# Shaping a helical minibinder against Endonuclease I

Target, Endonuclease I (possibly one domain of it): MTTGRIDLMPLFKSKLEEKVWATLKREYPSVKYEPNKFKFIQPEIERTYIPDFKTGRSNIFLEAKGKLDLETRKKMIWFRDSNPTIRIIFLFQNPDNKITKRSKTTYAMWATDNGFEWLDFRKDWLNAYKQLCKK

Starting binder, 65 residues: NIEEEERRLRRAYKRIKKMLFKEFKEAYEDAESEEEKEEDIKEYEQQLEDLKEEYEEMMEEVRSQ

Backbone model:
Amino acid sequence: MTTGRIDLMPLFKSKLEEKVWATLKREYPSVKYEPNKFKFIQPEIERTYIPDFKTGRSNIFLEAKGKLDLETRKKMIWFRDSNPTIRIIFLFQNPDNKITKRSKTTYAMWATDNGFEWLDFRKDWLNAYKQLCKK
Amino acid sequence: NIEEEERRLRRAYKRIKKMLFKEFKEAYEDAESEEEKEEDIKEYEQQLEDLKEEYEEMMEEVRSQ
């Protein structure tokens, strides 16, 4: 307790993921990092997608994102149409970032336009996440 | 089933095409020079060709199962 370092173990791919984990772990002690591998088809090889976190037993997954580039945007659309029963909730480090330098479309707008739920890491995102999971 | 997978691929392909066009349109409208507009067109055309190749390969794989 007193030296309560995070004794997990997950090797996070980013500082954002580490911060999200720390918050989720307090609220959901059974939170899993990279819990499932999902398949989809792409030209050269079969591709897999591993969502960042799962906190319950539902098909709801949380994906922490600092950058939303074109390859990721294409992948998520291919993924969702191959896996229509899986809900991905994006947790954007900054949902007001533009998808390209010269676009007026933000990460939040892109996610909404394409049927993805999203949260703002800068706000009280954990409470908002709880409310989305009740839907 | 193979027919359902084909329908899903076509739907995803159309959605990505619409996304690419919207992104192109926004860049083109933001462009401040004819050189930027030409670059936007070339990039958009390349993205469409890449997507078409991806789609055709995926569809061939689905139909060969």

Two binder helices lie against a target helix bearing Leu70, Arg73, Lys74, Ile77, Trp78 and Asp81. On one side is the target loop from Ile41 to Glu44; on the other are target Trp110 and the loop around target Arg102.

All structures and binding effects here are computed, and none is measured. Each step makes substitutions in the incumbent, the best binder so far, and only an improvement is carried forward. Residues belong to the binder unless marked as the target's.

## Along the central target helix

Problem 1. Ala12 contacts target Trp78 and Asp81, and Ile16 rests on target Lys74, Ile77 and Trp78. If p.Ala12Phe + p.Ile16Arg were made, would you expect a stronger or weaker binder?

Solution. Much weaker, by prediction. No reliable binding pose emerges. A ring may crowd position 12, and arginine may fit poorly on a greasy patch beside a lysine.

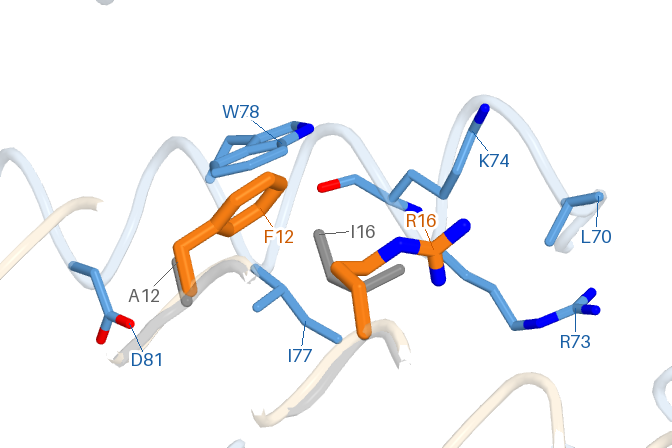
Binder p.Ala12Phe + p.Ile16Arg is overlaid on the earlier pose near target Lys74, Ile77, Trp78 and Asp81, with old side chains gray, new ones orange and target residues blue. These views use one predicted model apiece and draw its polar contacts as dashes; only those that persist from model to model count as bonds in the text.

Problem 2. Arg11 grazes target Asp81, while Met19 lies against target Arg73 and Trp110. Is p.Arg11Phe + p.Met19Val better described as a stronger or weaker binder than the incumbent?

Solution. A far weaker one in the model, with no dependable placement. Short, branched valine may lack methionine's reach, though Phe11 could contribute.

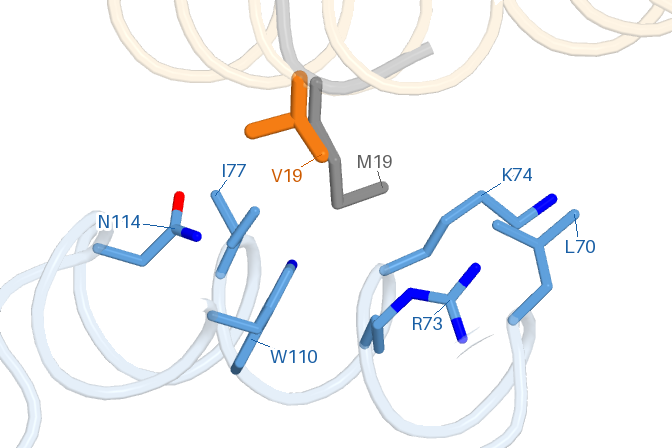
Binder p.Met19Val is shown with target Arg73, Ile77 and Trp110.

Problem 3. Arg11 skims target Asp81, and Tyr55 leans on target Trp78. With p.Arg11Lys + p.Tyr55Phe, is binding tightened or loosened?

Solution. Seemingly neither, as computed. Both new residues keep those contacts, suggesting that the tyrosine hydroxyl is dispensable.

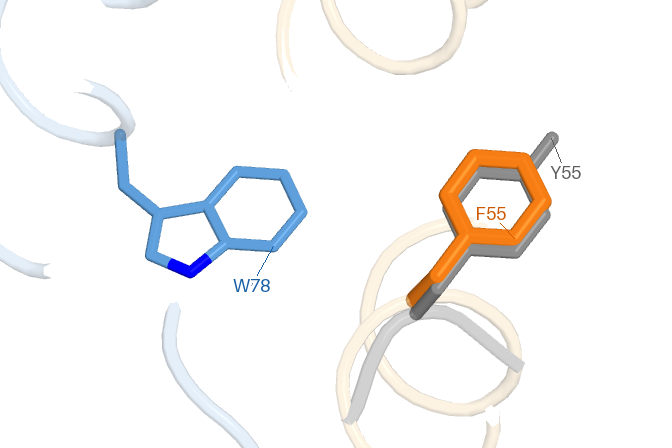
Binder p.Tyr55Phe appears beside target Trp78.

Problem 4. Arg8 touches target Pro84, and Asp30 forms a salt bridge with target Arg102. Where does p.Arg8Asn + p.Asp30Ser stand relative to the incumbent?

Solution. Level in predicted binding. Asn8 settles against target Asp81, while Ser30 hardly reaches target Arg102. Either the bridge matters little or the changes offset each other.

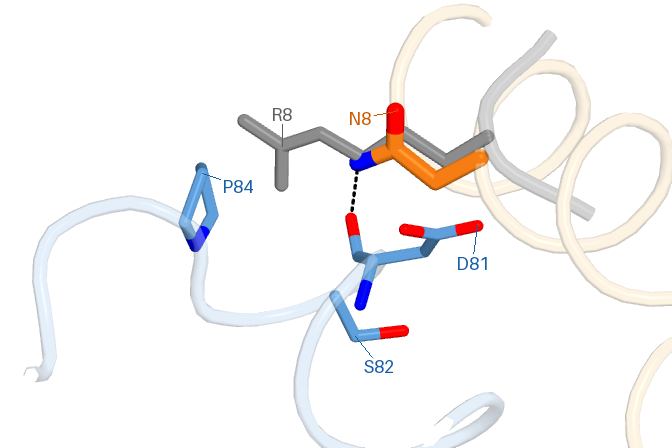
Binder p.Arg8Asn is shown with target Asp81, Ser82 and Pro84.

## The flanking loops and the helix between them

Problem 5. Ala12 meets target Trp78 and Asp81; Met58 spans target Ile41, Gln42, Pro43 and Trp78. Would p.Ala12Gly + p.Met58Phe make a stronger or weaker binder?

Solution. Neither; modelled binding is comparable. Gly12 loses the packing but retains a backbone hydrogen bond to target Asp81. Phe58 covers target Ile41, Arg47 and Trp78, so a ring can apparently do methionine's job here.

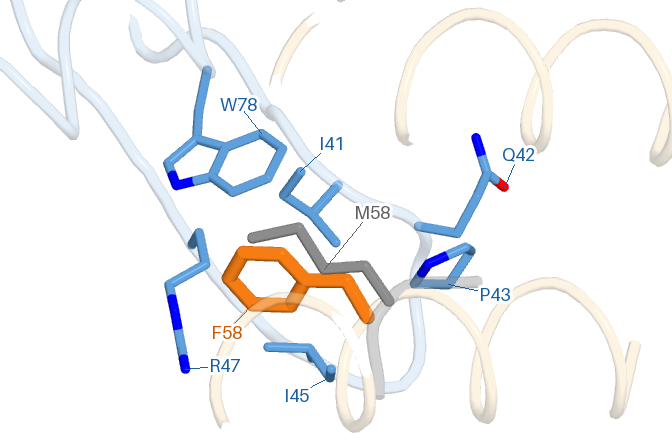
Binder p.Met58Phe appears among target Ile41, Pro43, Arg47 and Trp78.

Problem 6. Ala12 sits against target Trp78 and Asp81, and Glu61 just reaches target Ile41. Which describes p.Ala12His + p.Glu61Phe: stronger than the incumbent, or weaker?

Solution. Weaker, by prediction, and its placement is uncertain. Another ring at position 12 again suggests crowding, although the effect of Phe61 cannot be separated.

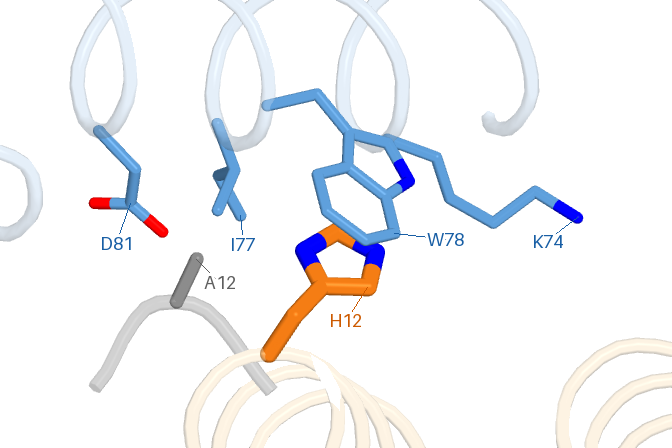
Binder p.Ala12His is shown with target Ile77, Trp78 and Asp81.

Problem 7. Glu36 pairs with target Arg102, and Met58 contacts the target's Ile41 loop and Trp78. Does p.Glu36Asp + p.Met58Glu tighten or loosen binding?

Solution. It loosens computed binding, leaving no trustworthy pose. A carboxylate probably suits the hydrophobic surroundings of position 58 poorly, and the shorter Asp36 may also alter the salt bridge.

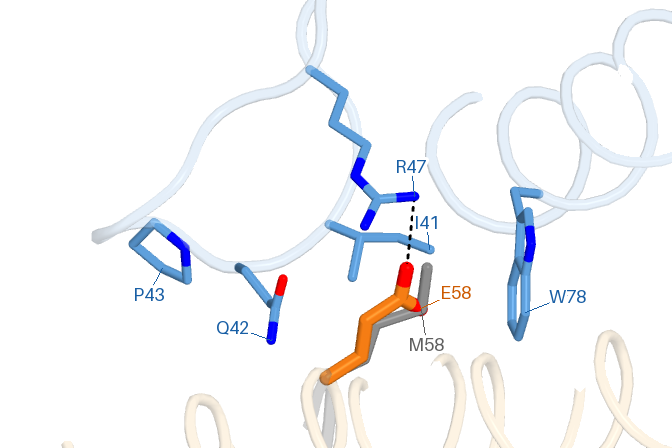
Binder p.Met58Glu appears near target Ile41, Pro43 and Trp78.

Problem 8. Arg8 rests on target Pro84, and Glu36 bridges to target Arg102. Where would you place p.Arg8Asn + p.Glu36Gln against the incumbent?

Solution. Ahead in predicted binding, so it becomes the incumbent. Asn8 contacts target Asp81 and Ser82 and hydrogen-bonds to the former's backbone. Gln36 lies against target Arg102 without a salt bridge. The new hydrogen bond may help, as may less negative charge near Asp30 and Asp40, but neither substitution is tested alone.

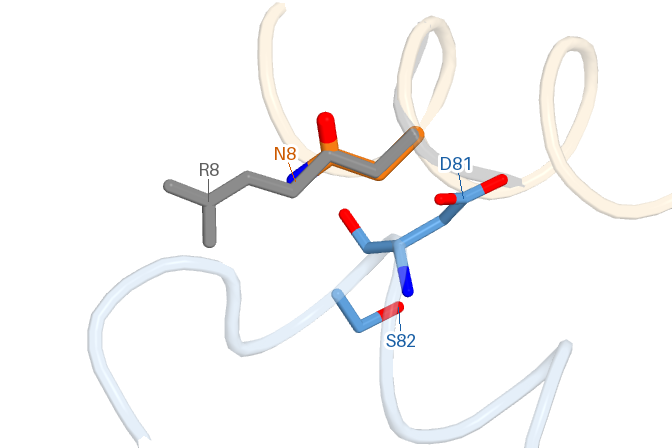
Binder p.Arg8Asn is shown by target Asp81 and Ser82, with the old binder overlaid on the new pose.

Problem 9. Asp30 forms a salt bridge with target Arg102, and Met58 now touches target Arg47 and Trp78. Would you call p.Asp30Ser + p.Met58Pro a stronger or weaker binder?

Solution. Weaker, as modelled. Ser30 hydrogen-bonds to target Arg102, but Pro58 has no lasting target contact. Proline is the likelier cause, since it gives up packing and tends to disrupt helices.

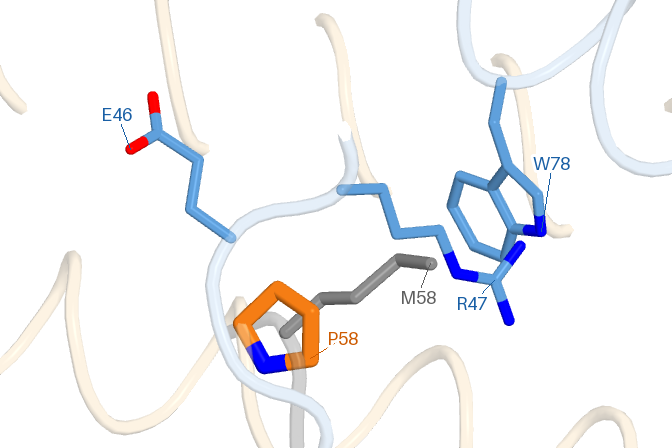
Binder p.Met58Pro appears with target Glu46, Arg47 and Trp78.

Problem 10. Gln46 brushes target Lys37. Glu54, though close to target Glu71, bridges to target Lys74 and hydrogen-bonds to target Trp78. Is p.Gln46Val + p.Glu54Phe stronger or weaker than the incumbent?

Solution. A weaker binder is predicted. Val46 makes no stable contact, and Phe54 lies against target Gln42, Pro43 and Trp78. Gln47 loses target Leu70, and Met58 loses target Trp78. The ring's packing apparently fails to repay these losses and the missing polar bonds.

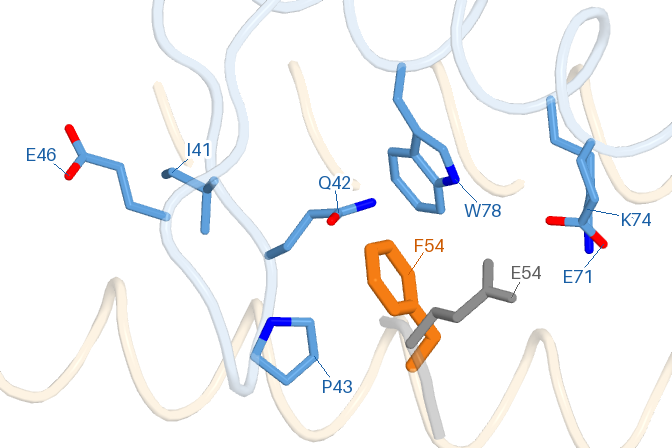
Binder p.Glu54Phe is shown among target Gln42, Pro43, Glu71, Lys74 and Trp78.

## From target Asp81 to target Arg102

Problem 11. Arg15 rests on target Ile77 and bridges to target Asp81; Gln36 touches target Arg102. With p.Arg15Lys + p.Gln36Tyr, is binding tightened or loosened?

Solution. Greatly loosened in the computation, with no convincing pose. Tyrosine may be too bulky beside the loop, or lysine may replace arginine poorly; there are no contacts to decide between them.

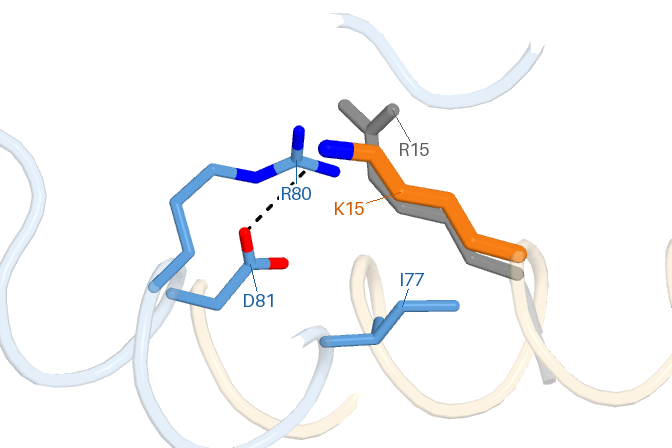
Binder p.Arg15Lys appears with target Ile77, Arg80 and Asp81.

Problem 12. Ile16 nestles among target Lys74, Ile77 and Trp78, and Asp30 pairs with target Arg102. Where does p.Ile16Asp + p.Asp30Glu stand against the incumbent?

Solution. Far behind in predicted binding, without a reliable placement. Charges of both signs at position 16 have now accompanied large losses, suggesting a need for a hydrophobic side chain.

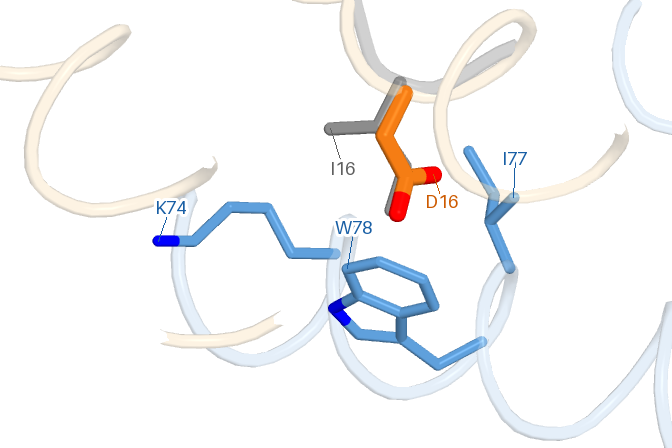
Binder p.Ile16Asp is overlaid on the earlier pose beside target Lys74, Ile77 and Trp78.

Problem 13. Arg15 engages target Ile77 and Asp81, and Tyr55 lies on target Trp78. Would p.Arg15Lys + p.Tyr55Met give a stronger or weaker binder?

Solution. Weaker, the model says. Lys15 keeps the salt bridge but sits near the like charge of target Arg80. Met55 loses steady contact, and Leu20 and Gln47 both leave target Leu70. Repulsion and the missing aromatic ring are both plausible costs.

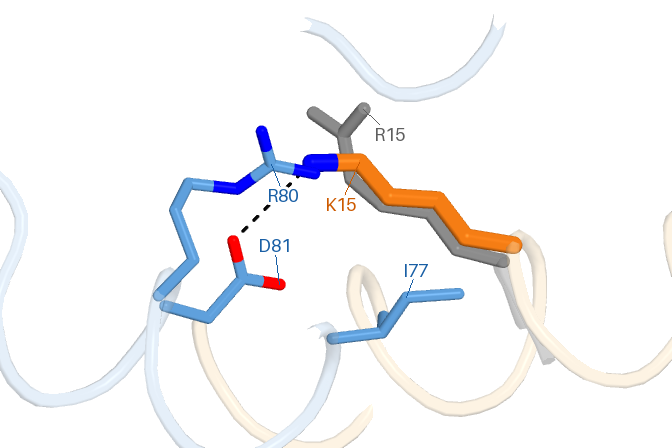
Binder p.Arg15Lys is shown near target Ile77, Arg80 and Asp81.

Problem 14. Ala27 meets target Arg102 through packing and a backbone hydrogen bond, while Tyr55 contacts target Trp78. Is p.Ala27Leu + p.Tyr55Phe a stronger or weaker binder than the incumbent?

Solution. A stronger one by prediction, and the new incumbent. Both positions keep their partners, though Asp30 loses its salt bridge and Glu57 leaves target Pro43. Leucine may cover more of the arginine's hydrocarbon stem, but the contacts do not clearly explain the gain.

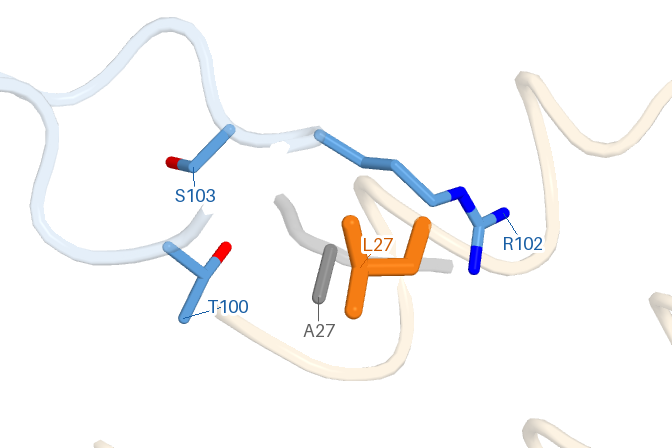
Binder p.Ala27Leu appears beside target Thr100, Arg102 and Ser103.

## The face of the binder's first helix

Problem 15. Ala12 now touches target Ile77, Trp78 and Asp81, and Tyr13 also meets target Trp78. Does p.Ala12Tyr + p.Tyr13Ile tighten or loosen binding?

Solution. It sharply loosens modelled binding, and no pose is dependable. Crowding at position 12 would fit all the rings tried there, as well as the tolerance of glycine. Removing Tyr13 may add to the loss.

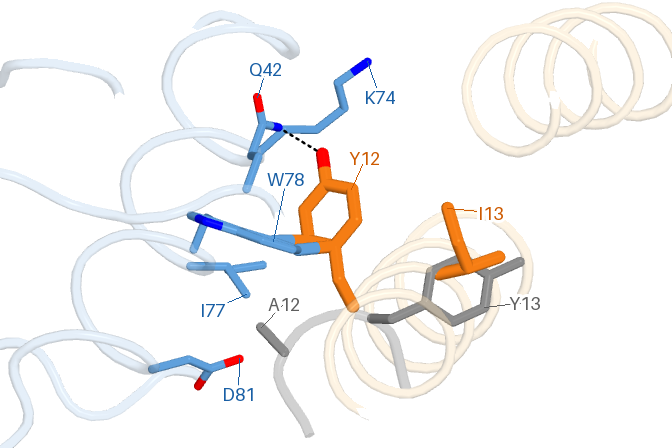
Binder p.Ala12Tyr + p.Tyr13Ile is shown with target Ile77, Trp78 and Asp81.

Problem 16. Asn8 contacts target Asp81 and Ser82; Glu23 bridges to target Arg73 and rests on target Ile99. Where does p.Asn8Thr + p.Glu23Lys stand relative to the incumbent?

Solution. Far behind, as computed, with its placement unresolved. Reversing the charge at position 23 probably turns attraction into repulsion, though Thr8 may share responsibility.

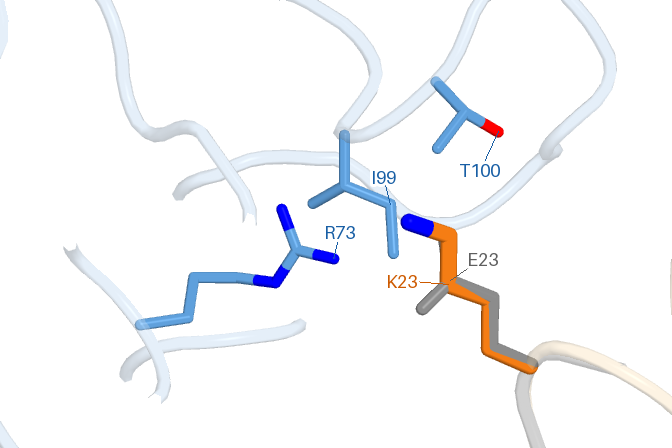
Binder p.Glu23Lys is overlaid on the earlier pose near target Arg73, Ile99 and Thr100.

Problem 17. Arg11 lies against target Asp81, while Arg15 bridges to that residue and touches target Ile77. If p.Arg11Lys + p.Arg15Asn were made, would the binder be stronger or weaker?

Solution. Much stronger by prediction, and it becomes the incumbent. Lys11 still touches target Asp81, and Asn15 hydrogen-bonds to it. Asn8 and Ala12 shed some contacts, but Glu57 regains target Pro43, and Glu61 and Val62 settle on target Ile41. A short, neutral residue near target Arg80 may let the binder seat better, although the gain belongs to the pair.

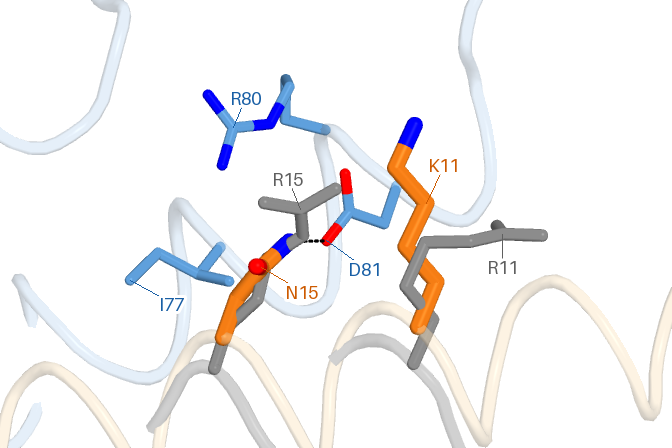
Binder p.Arg11Lys + p.Arg15Asn appears with target Ile77, Arg80 and Asp81.

Problem 18. Met19 lies against target Arg73 and Trp110, and Val62 against target Ile41. Which describes p.Met19His + p.Val62Glu: stronger than the incumbent, or weaker?

Solution. Far weaker in the model, with no credible pose. Both substitutions put polar groups where hydrophobic ones were packed, and either could account for the loss.

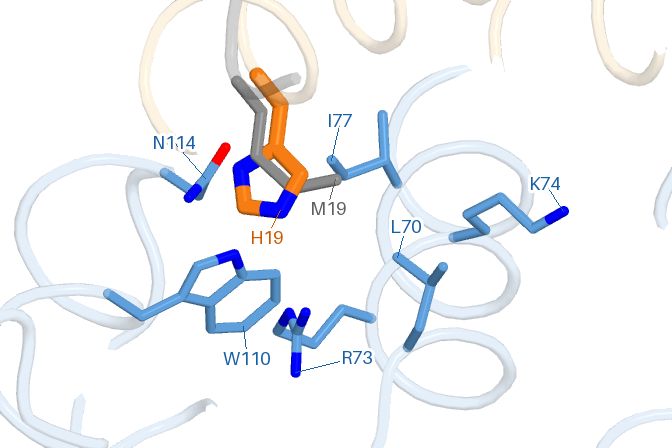
Binder p.Met19His is shown among target Arg73, Ile77, Trp110 and Asn114.

## The whole interface

The best design carries p.Arg8Asn + p.Arg11Lys + p.Arg15Asn + p.Ala27Leu + p.Glu36Gln + p.Tyr55Phe. It has a confidently modelled interface and is predicted to bind far better than the start.

Final binder: NIEEEERNLRKAYKNIKKMLFKEFKELYEDAESEEQKEEDIKEYEQQLEDLKEEFEEMMEEVRSQ

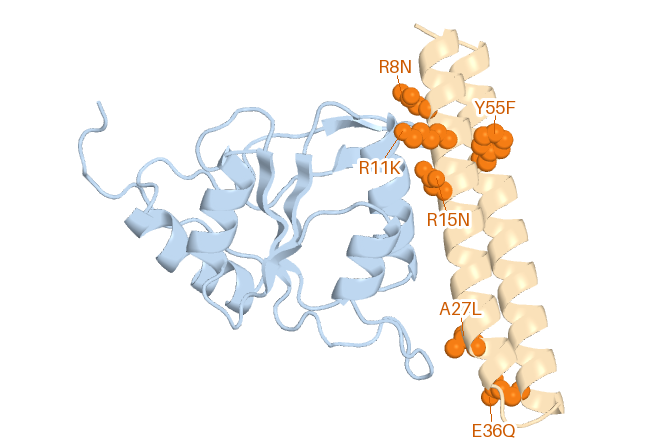
The final complex shows the target in pale blue and the binder in pale orange, with side chains that differ from the start as orange spheres.

Because the substitutions come in pairs, preferences at single positions are inferences. The predictions favor a hydrophobic cluster around target Trp78: a small residue at 12, isoleucine at 16, an aromatic ring at 55, and methionine or phenylalanine at 58. They also favor keeping Met19 against target Trp110, with Glu23 and Glu54 paired to target Arg73 and Lys74, respectively.

At the edges, they favor neutral amides at 8 and 15 alongside Lys11 near target Asp81, and Leu27 and Gln36 beside target Arg102, so not every salt bridge needs preserving. They argue against rings at 12, charge at 16, valine or histidine at 19, positive charge at 23, phenylalanine at 54, and glutamate or proline at 58.